# Mutating a minibinder against a Variovorax cyclic nucleotide-binding protein

The surface that the binder covered was largely helical, with a strip of nonpolar side chains running beside strands and loops that carried several charges. It belonged to a cyclic nucleotide-binding domain-containing protein from Variovorax, and the 73-residue binder lay across it with two helices.

Target sequence: MQHPGIEHLQDMALFGGVSAEALALLLEGARTLERPAGGFFLREGDVSGGLYLLLDGAVAVRRRWGDREILLRRLQAGDCFGEMMPLDLNPRSATVQATAPSTALEIGAEQMLRLFEQGPREFALIQMNIARELSRRLRRVYAQLFGVTSDADRALVERILQRESD

Starting binder sequence: DDDDDDDDDDKKIKKLIKKINKLLKKLNKLNDDLIIDVFSDDPDSKDKFEEAESIVSEIFNTFEDLLFVLKKR

This is the structural model for those sequences.
């Protein structure tokens, strides 16, 4: 059982600018997880310390709000989820469920700390790539917020987000 | 005294990376919180969005500081 090829990983946004040597260092001890459609990578309330990179498939990220689950976002291959900088343990604030057969690379605190110690430039590049993704997510949230001007619009957006399955 | 400069650079690098880490965690939380605000009566959504954009700017400014220290020879 081996990790995805280094060249494949270098093409993903999370690893833009990261050398093959740094990726090999990061991959030592990292795990690849597989889930069928409907399977869970993370459940709200779990304690885990990992950054996950979706290698293939699709997932939905949801959080409880009252008696409902609110869809926070959908992610596809190349996107990351979980703990953005896995240097400590915190209860998960959201559930991540595969919506198609999916494979994710799990990168824990030990892998990230080792990269920080031996390749701080590459560690910082990963931080920057995460920042770019979060900025893009913020822009998407902005579109949602300013497209809602009334309580009826808000309820409609809620129904649309809850029905998001594709 | 020049030896102190090398030790200072290591401390600066670690401090800057930890600052970026804190800002990334805060931004990620704000992104999730803002989505929940769509489903509530929270009137502060615009202020939270402006805070999140400020955090994005601070992350990238801090990254420029980090790159400057890493280029020191």
């Amino acid at each position: 059982m081996q990790h995805p090829g280094i060249e494949h990983l270098q093409d993903m946004a999370l690893f833009g600018g990261v050398s093959a040597e740094a990726l090999a260092l990061l991959l030592e001890g990292a795990r690849t997880l597989e889930r069928p459609a409907g399977g869970f990578f993370l459940r709200e309330g779990d304690v885990s310390g990992g950054l996950y990179l979706l290698l293939d498939g699709a997932v939905a990220v949801r959080r409880r709000w009252g008696d409902r689950e609110i869809l926070l976002r959908r992610l596809q291959a190349g996107d990351c989820f979980g703990e953005m900088m896995p240097l400590d343990l915190n209860p998960r604030s959201a559930t991540v469920q595969a919506t198609a057969p999916s494979t994710a690379l799990e990168i824990g605190a030990e892998q990230m700390l080792r990269l920080f110690e031996q390749g701080p430039r590459e560690f910082a590049l990963i931080q920057m790539n995460i920042a770019r993704e979060l900025s893009r997510r913020l822009r998407r949230v902005y579109a949602q917020l300013f497209g809602v001007t009334s309580d009826a619009d808000r309820a409609l957006v809620e129904r649309i987000l809850q029905r998001e399955s594709d | 005294d020049d030896d102190d400069d090398d030790d200072d650079d290591d401390k600066k690098i670690k401090k800057l990376i930890k600052k970026i880490n804190k800002l990334l965690k805060k931004l990620n939380k704000l992104n999730d919180d803002l989505i929940i605000d769509v489903f509530s009566d929270d009137p502060d959504s615009k202020d939270k969005f402006e805070e999140a954009e400020s955090i994005v700017s601070e992350i990238f400014n801090t990254f420029e500081d980090l790159l400057f220290v890493l280029k020191k020879r």

Every structure and outcome here came from computation, not from measurement. Each step was compared with the parent sequence, the best design up to that point.

## Step 1: K25N

With K25N, the binder was predicted to bind about as before, and the mutation was not kept. In the first helix, lysine had formed a salt bridge with target D88, whereas asparagine only grazed target E83, M84 and M85. That charge pair seemed dispensable.

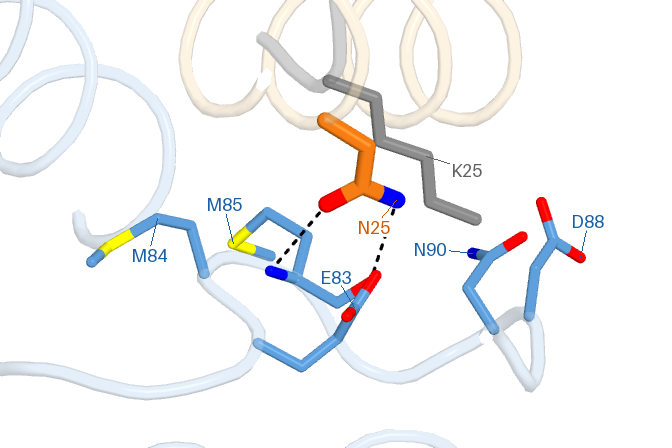
K25N is shown with the old side chain gray, the new one orange, and target E83, M84, M85 and D88 blue. These views use one predicted model apiece and draw its polar contacts as dashes; the text counts only contacts that most of the models share.

## Step 2: A52H

As for A52H, the modelled binding was far looser, and the mutation was dropped. Alanine in the second helix had rested against target L138. Histidine could not be placed reliably, so crowding by its larger, more polar ring was only a plausible explanation.

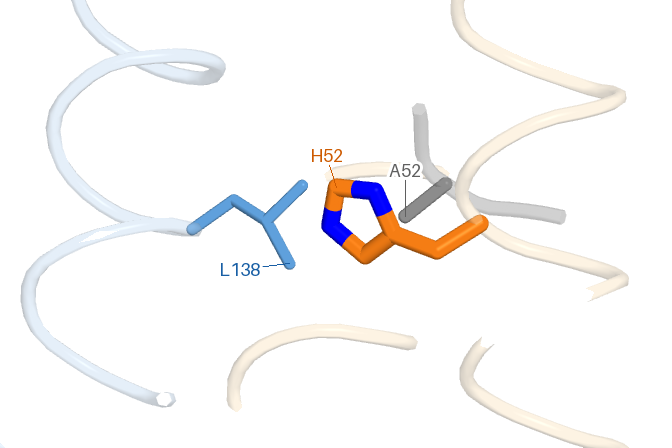
A52H is shown beside target L138.

## Step 3: N31G

Introducing N31G sharply lowered predicted binding, so the parent sequence stood. Asparagine in the first helix had hydrogen-bonded to the backbone of target L134 and leaned on L138, while glycine scarcely reached target V141. Removing the side chain probably left a gap and may have loosened the helix.

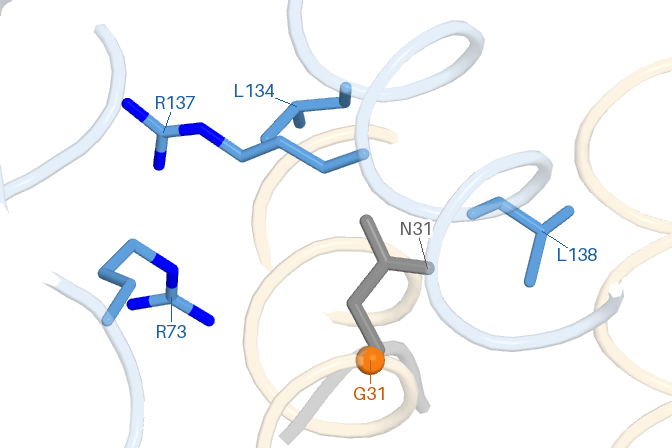
N31G is shown with target R73, L134, R137 and L138.

## Step 4: F49Y

The interaction made by the F49Y variant gained predicted strength, and this became the parent sequence. In the second helix, tyrosine retained phenylalanine's contacts with target L138 and Y142 and added L145. Elsewhere, binder I13 met target P120, and binder K14 formed a salt bridge with target E117, so the benefit may have been partly indirect.

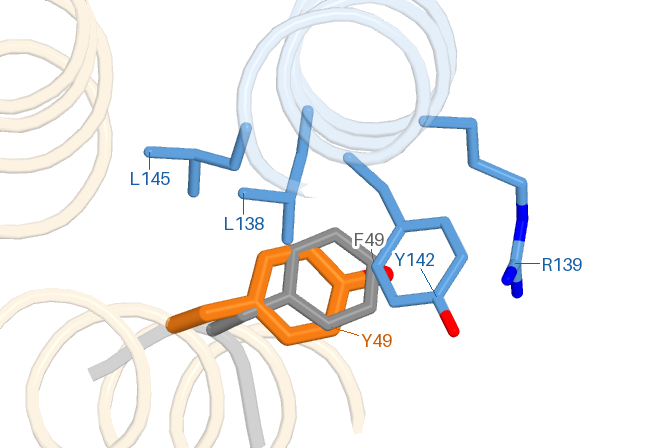
F49Y is shown among target L138, R139, Y142 and L145.

## Step 5: L27F

Carrying L27F, the binder was expected to bind far less readily, and leucine stayed. That first-helix side chain had packed against target L134. Phenylalanine gave no trustworthy structure to interpret, though its rigid ring may have been too bulky.

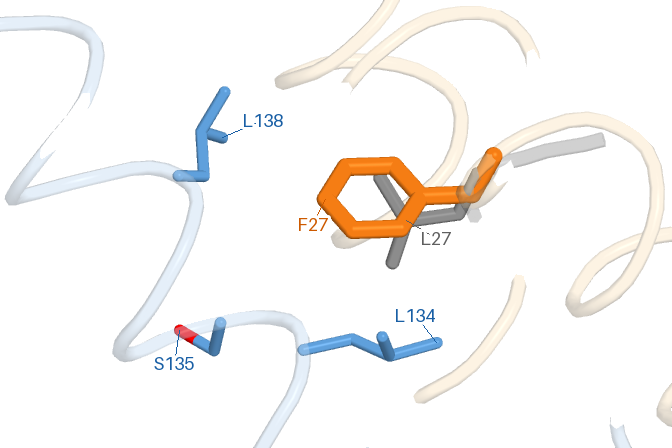
L27F is shown near target L134, S135 and L138.

## Step 6: K18L

For K18L, computed binding was about as tight as that of the parent sequence, which was retained. Lysine and leucine both lay against target F116. Lysine's hydrocarbon stem perhaps already supplied what that ring needed.

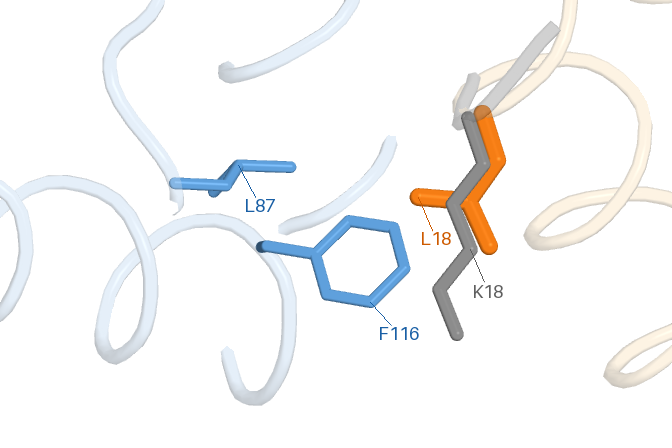
K18L is shown with target L87 and F116.

## Step 7: N31I+F63N+L70F

Introducing N31I+F63N+L70F raised predicted binding, and all three mutations were carried forward. Binder I31 gave up the hydrogen bond to target L134 but packed against L134, R137 and L138, a plausible match for a branched hydrocarbon.

In the second helix, binder N63 kept target M128 but lost Q127, while binder F70 stayed against target R121 without the earlier backbone hydrogen bond. No single mutation could be credited.

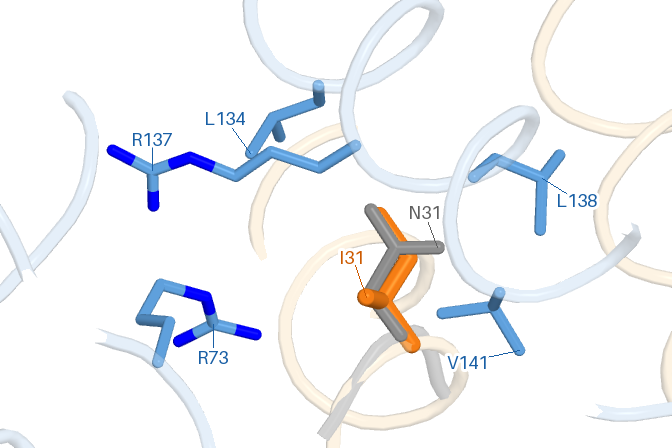
N31I is shown among target R73, L134, R137, L138 and V141.

## Step 8: K25N

The interaction made by K25N on this newer parent sequence roughly kept its predicted strength, and lysine remained. Salt bridges to target E83 and D88 gave way to a hydrogen bond with the backbone of target M85. Exposed charge pairs often contribute little, because water competes for both partners.

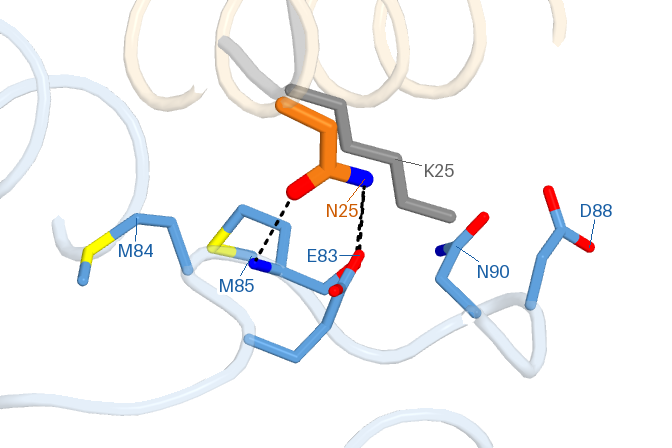
K25N is shown beside target E83, M85 and D88.

## Step 9: I35W

With I35W, the binder was modelled as binding about as readily as before, so the mutation was not adopted. Tryptophan preserved the first helix's contacts with target L72 and V141 and reached Q144. Binder I36 lost target L72 and binder Y49 lost target L145, possibly offsetting the gains.

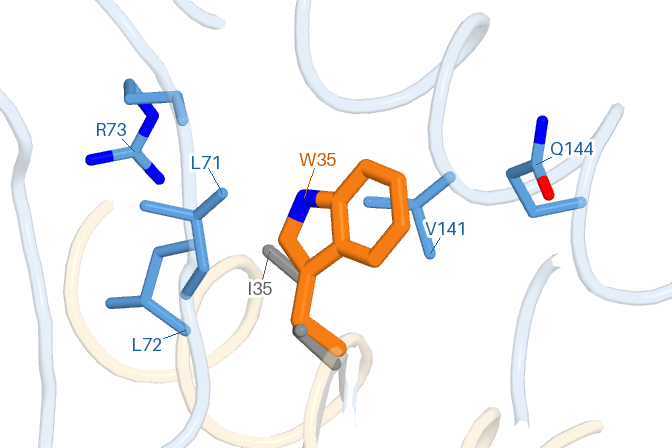
I35W is shown with target L72, V141 and Q144.

## Step 10: V38Y+A52L+V56G

In the case of V38Y+A52L+V56G, predicted binding was far looser, and the set was discarded. Binder Y38 held target L145 but lost Q144, binder L52 still met target L138, and binder G56 lost valine's faint contacts with target S135 and L138.

Farther away, binder L24 exchanged target Q127 and I130 for M85 and L134. Added bulk or a helix-weakening glycine might have shifted the binder, but their effects were inseparable.

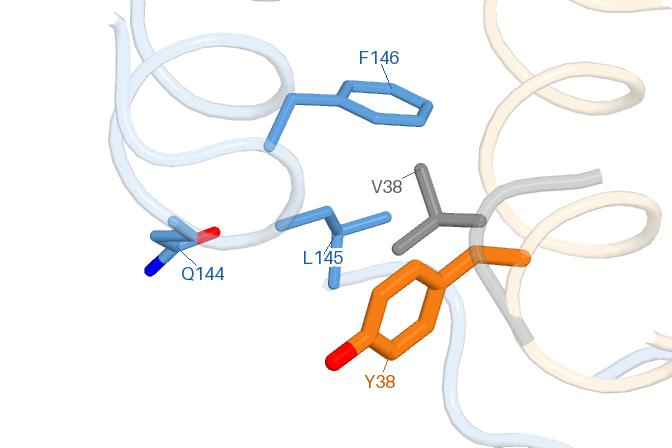
V38Y is shown near target Q144, L145 and F146.

## Step 11: Y49F+N63F+F70L

Introducing Y49F+N63F+F70L lowered computed binding, so these reversions were rejected. Binder F49 traded target L145 for F146, binder F63 regained target Q127, and binder L70 stayed on target R121. Binder I59 and F60 both lost target M128. The decline agreed with step 4, without isolating position 49.

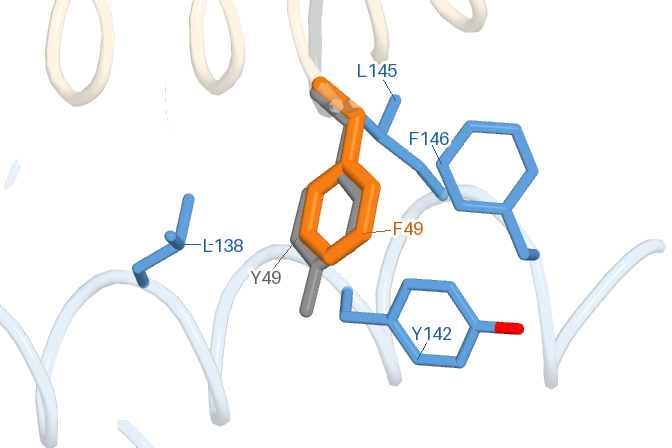
Y49F is shown among target L138, Y142, L145 and F146.

## Step 12: I36V

The I36V variant's predicted interaction was about as strong as that of the parent sequence, which stood. Valine still touched W65 and I70 on the target's strands, exchanging L72 for R63. Either branched side chain appeared adequate.

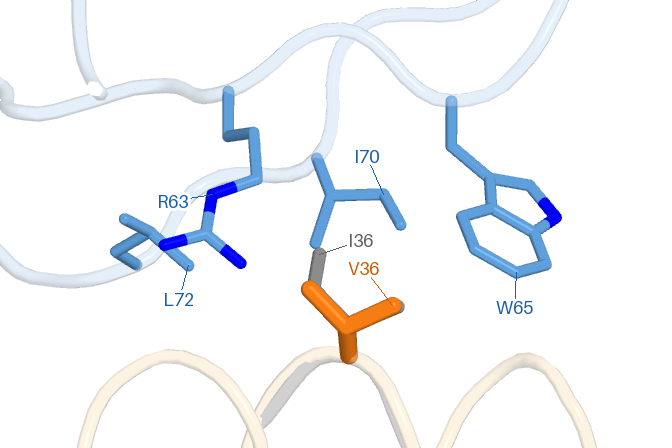
I36V is shown with target R63, W65, I70 and L72.

## Step 13: I20M+Y49L+F60P

Bearing I20M+Y49L+F60P, the binder was predicted to bind less readily, and none was kept. Binder M20 still met target Q127, binder L49 exchanged target L138 for L156, and binder P60 lost phenylalanine's hold on target M128. Proline disrupts helical hydrogen bonding and was a likely contributor, although losing the ring at position 49 could also have mattered.

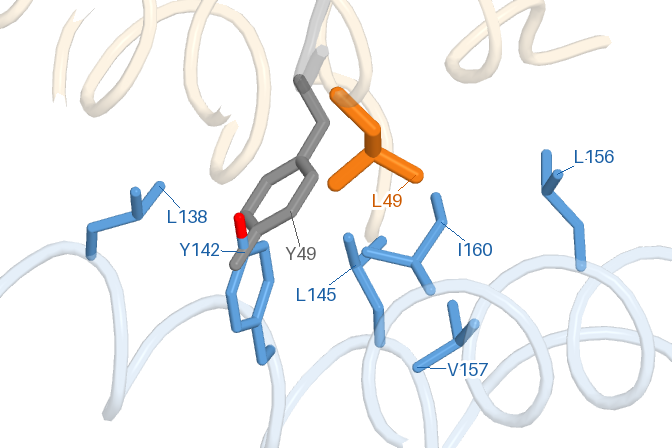
Y49L is shown near target L138, Y142, L145 and L156.

## Step 14: K25R+I31F+N63K

As for K25R+I31F+N63K, modelled binding was much looser, leaving the parent sequence in place. Binder R25 preserved the salt bridges to target E83 and D88. Binder F31 lost target L134 while reaching target R73 and V141, and binder K63, still on target M128, brought a positive charge near target R132. Poor ring fit, repulsion or both could have been responsible.

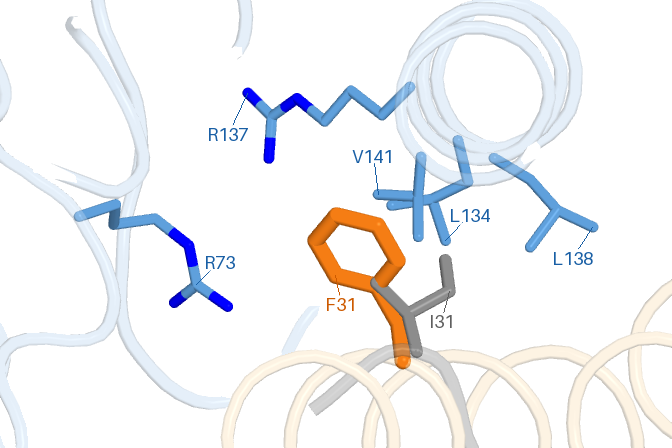
I31F is shown among target R73, L134, R137, L138 and V141.

## Step 15: K22R

Introducing K22R left predicted binding essentially intact, and it was not carried forward. Neither side chain made lasting contact with the target, and the charge was conserved.

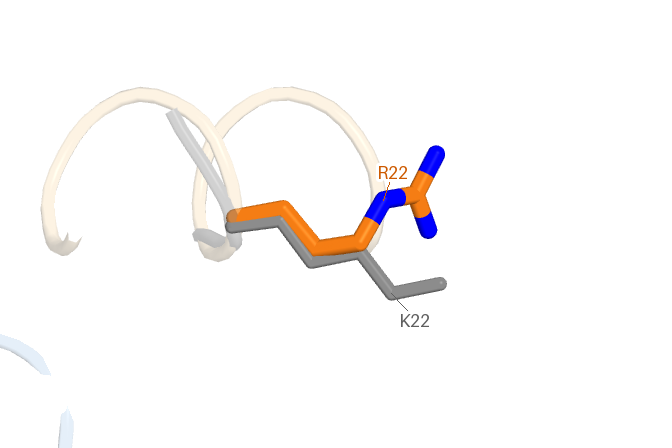
K22R is shown with no target residue close enough to draw.

## Step 16: L24K

The interaction made by the L24K variant lost much of its predicted strength, so leucine was retained. It had nestled against target Q127, I130 and A131. Lysine hydrogen-bonded to Q127 and touched I130 and L134, but lost A131. The new bond probably could not repay the cost of placing a charge in a largely nonpolar patch.

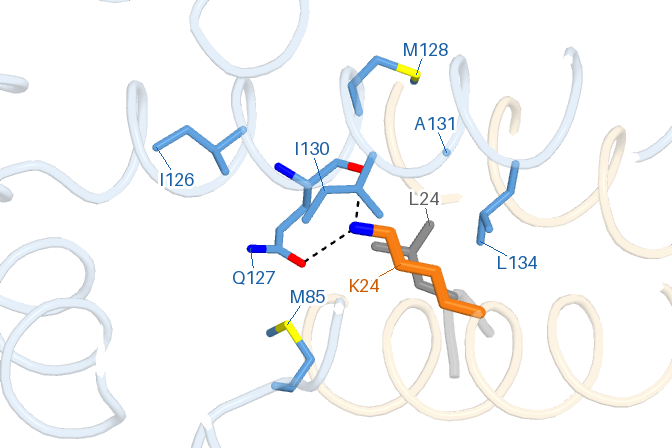
L24K is shown with target Q127, I130, A131 and L134.

## Step 17: L24V+L27N+D32E

With L24V+L27N+D32E, the binder was expected to bind far less readily, and the set was dropped. Binder V24 lost target Q127 and I130 in favor of M84 and L134, while binder N27 only brushed target L134 and L138. Binder E32 kept the salt bridge to target R73, added one to target R63 and hydrogen-bonded to target S93. These polar gains apparently did not compensate for the disturbed leucine packing, though no mutation was tested alone.

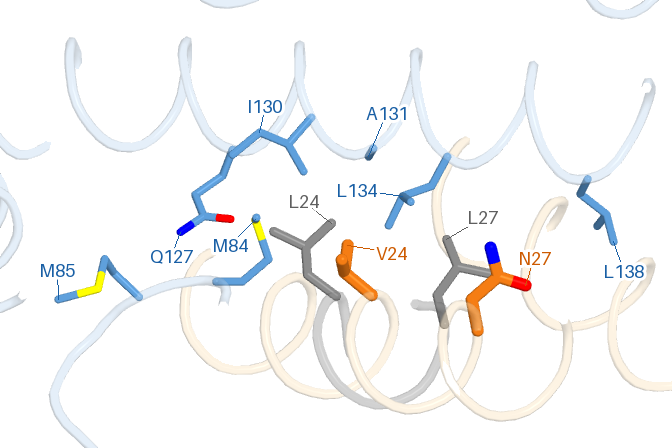
L24V and L27N are shown near target M84, Q127, I130, A131, L134 and L138.

## Step 18: F39L

For F39L, predicted binding was much like that of the parent sequence, which stayed unchanged. Both side chains rested on target I70, suggesting that this contact did not need an aromatic ring.

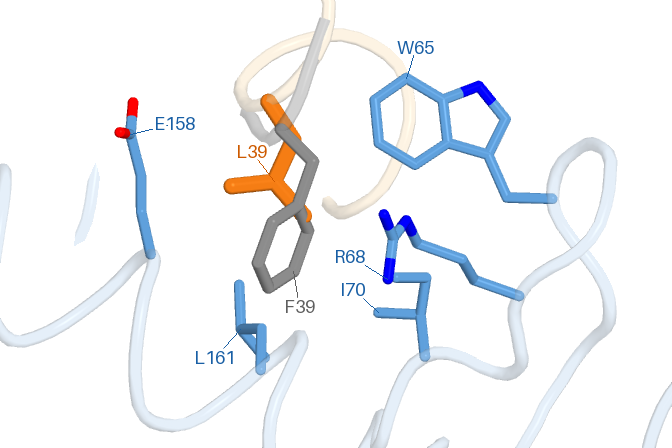
F39L is shown beside target W65, R68 and I70.

## The final design: N31I+F49Y+F63N+L70F

The best design combined the mutations from steps 4 and 7. It was predicted to bind better than the starting binder, with a confidently modelled interface.

Final binder sequence: DDDDDDDDDDKKIKKLIKKINKLLKKLNKLIDDLIIDVFSDDPDSKDKYEEAESIVSEIFNTNEDLLFVFKKR

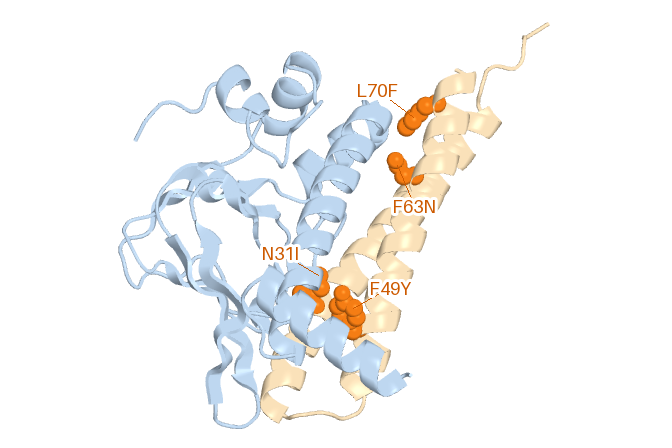
The final complex is shown with the target pale blue, the binder pale orange and the mutated side chains as orange spheres.

## What this target wanted from a binder

The predictions favored closely fitting nonpolar side chains along the target's helical strip. On the binder's first helix, that meant leucine at 24 against target I130 and A131, leucine at 27 against target L134, and isoleucine at 31, whose gain came jointly with binder N63 and F70. On the second, they favored tyrosine at 49 and a small alanine at 52, both against target L138.

Binder positions 18, 22, 25, 35, 36 and 39 tolerated the single substitutions tried, without predicted benefit. Binder D32 and D33 paired with target R73 and R63, although their individual worth was untested.

The predictions argued against lysine at binder position 24, phenylalanine at 27, glycine at 31 and histidine at 52. Combined mutations also cast suspicion on a large ring at 31, glycine or proline within the second helix, and positive charge near target R132.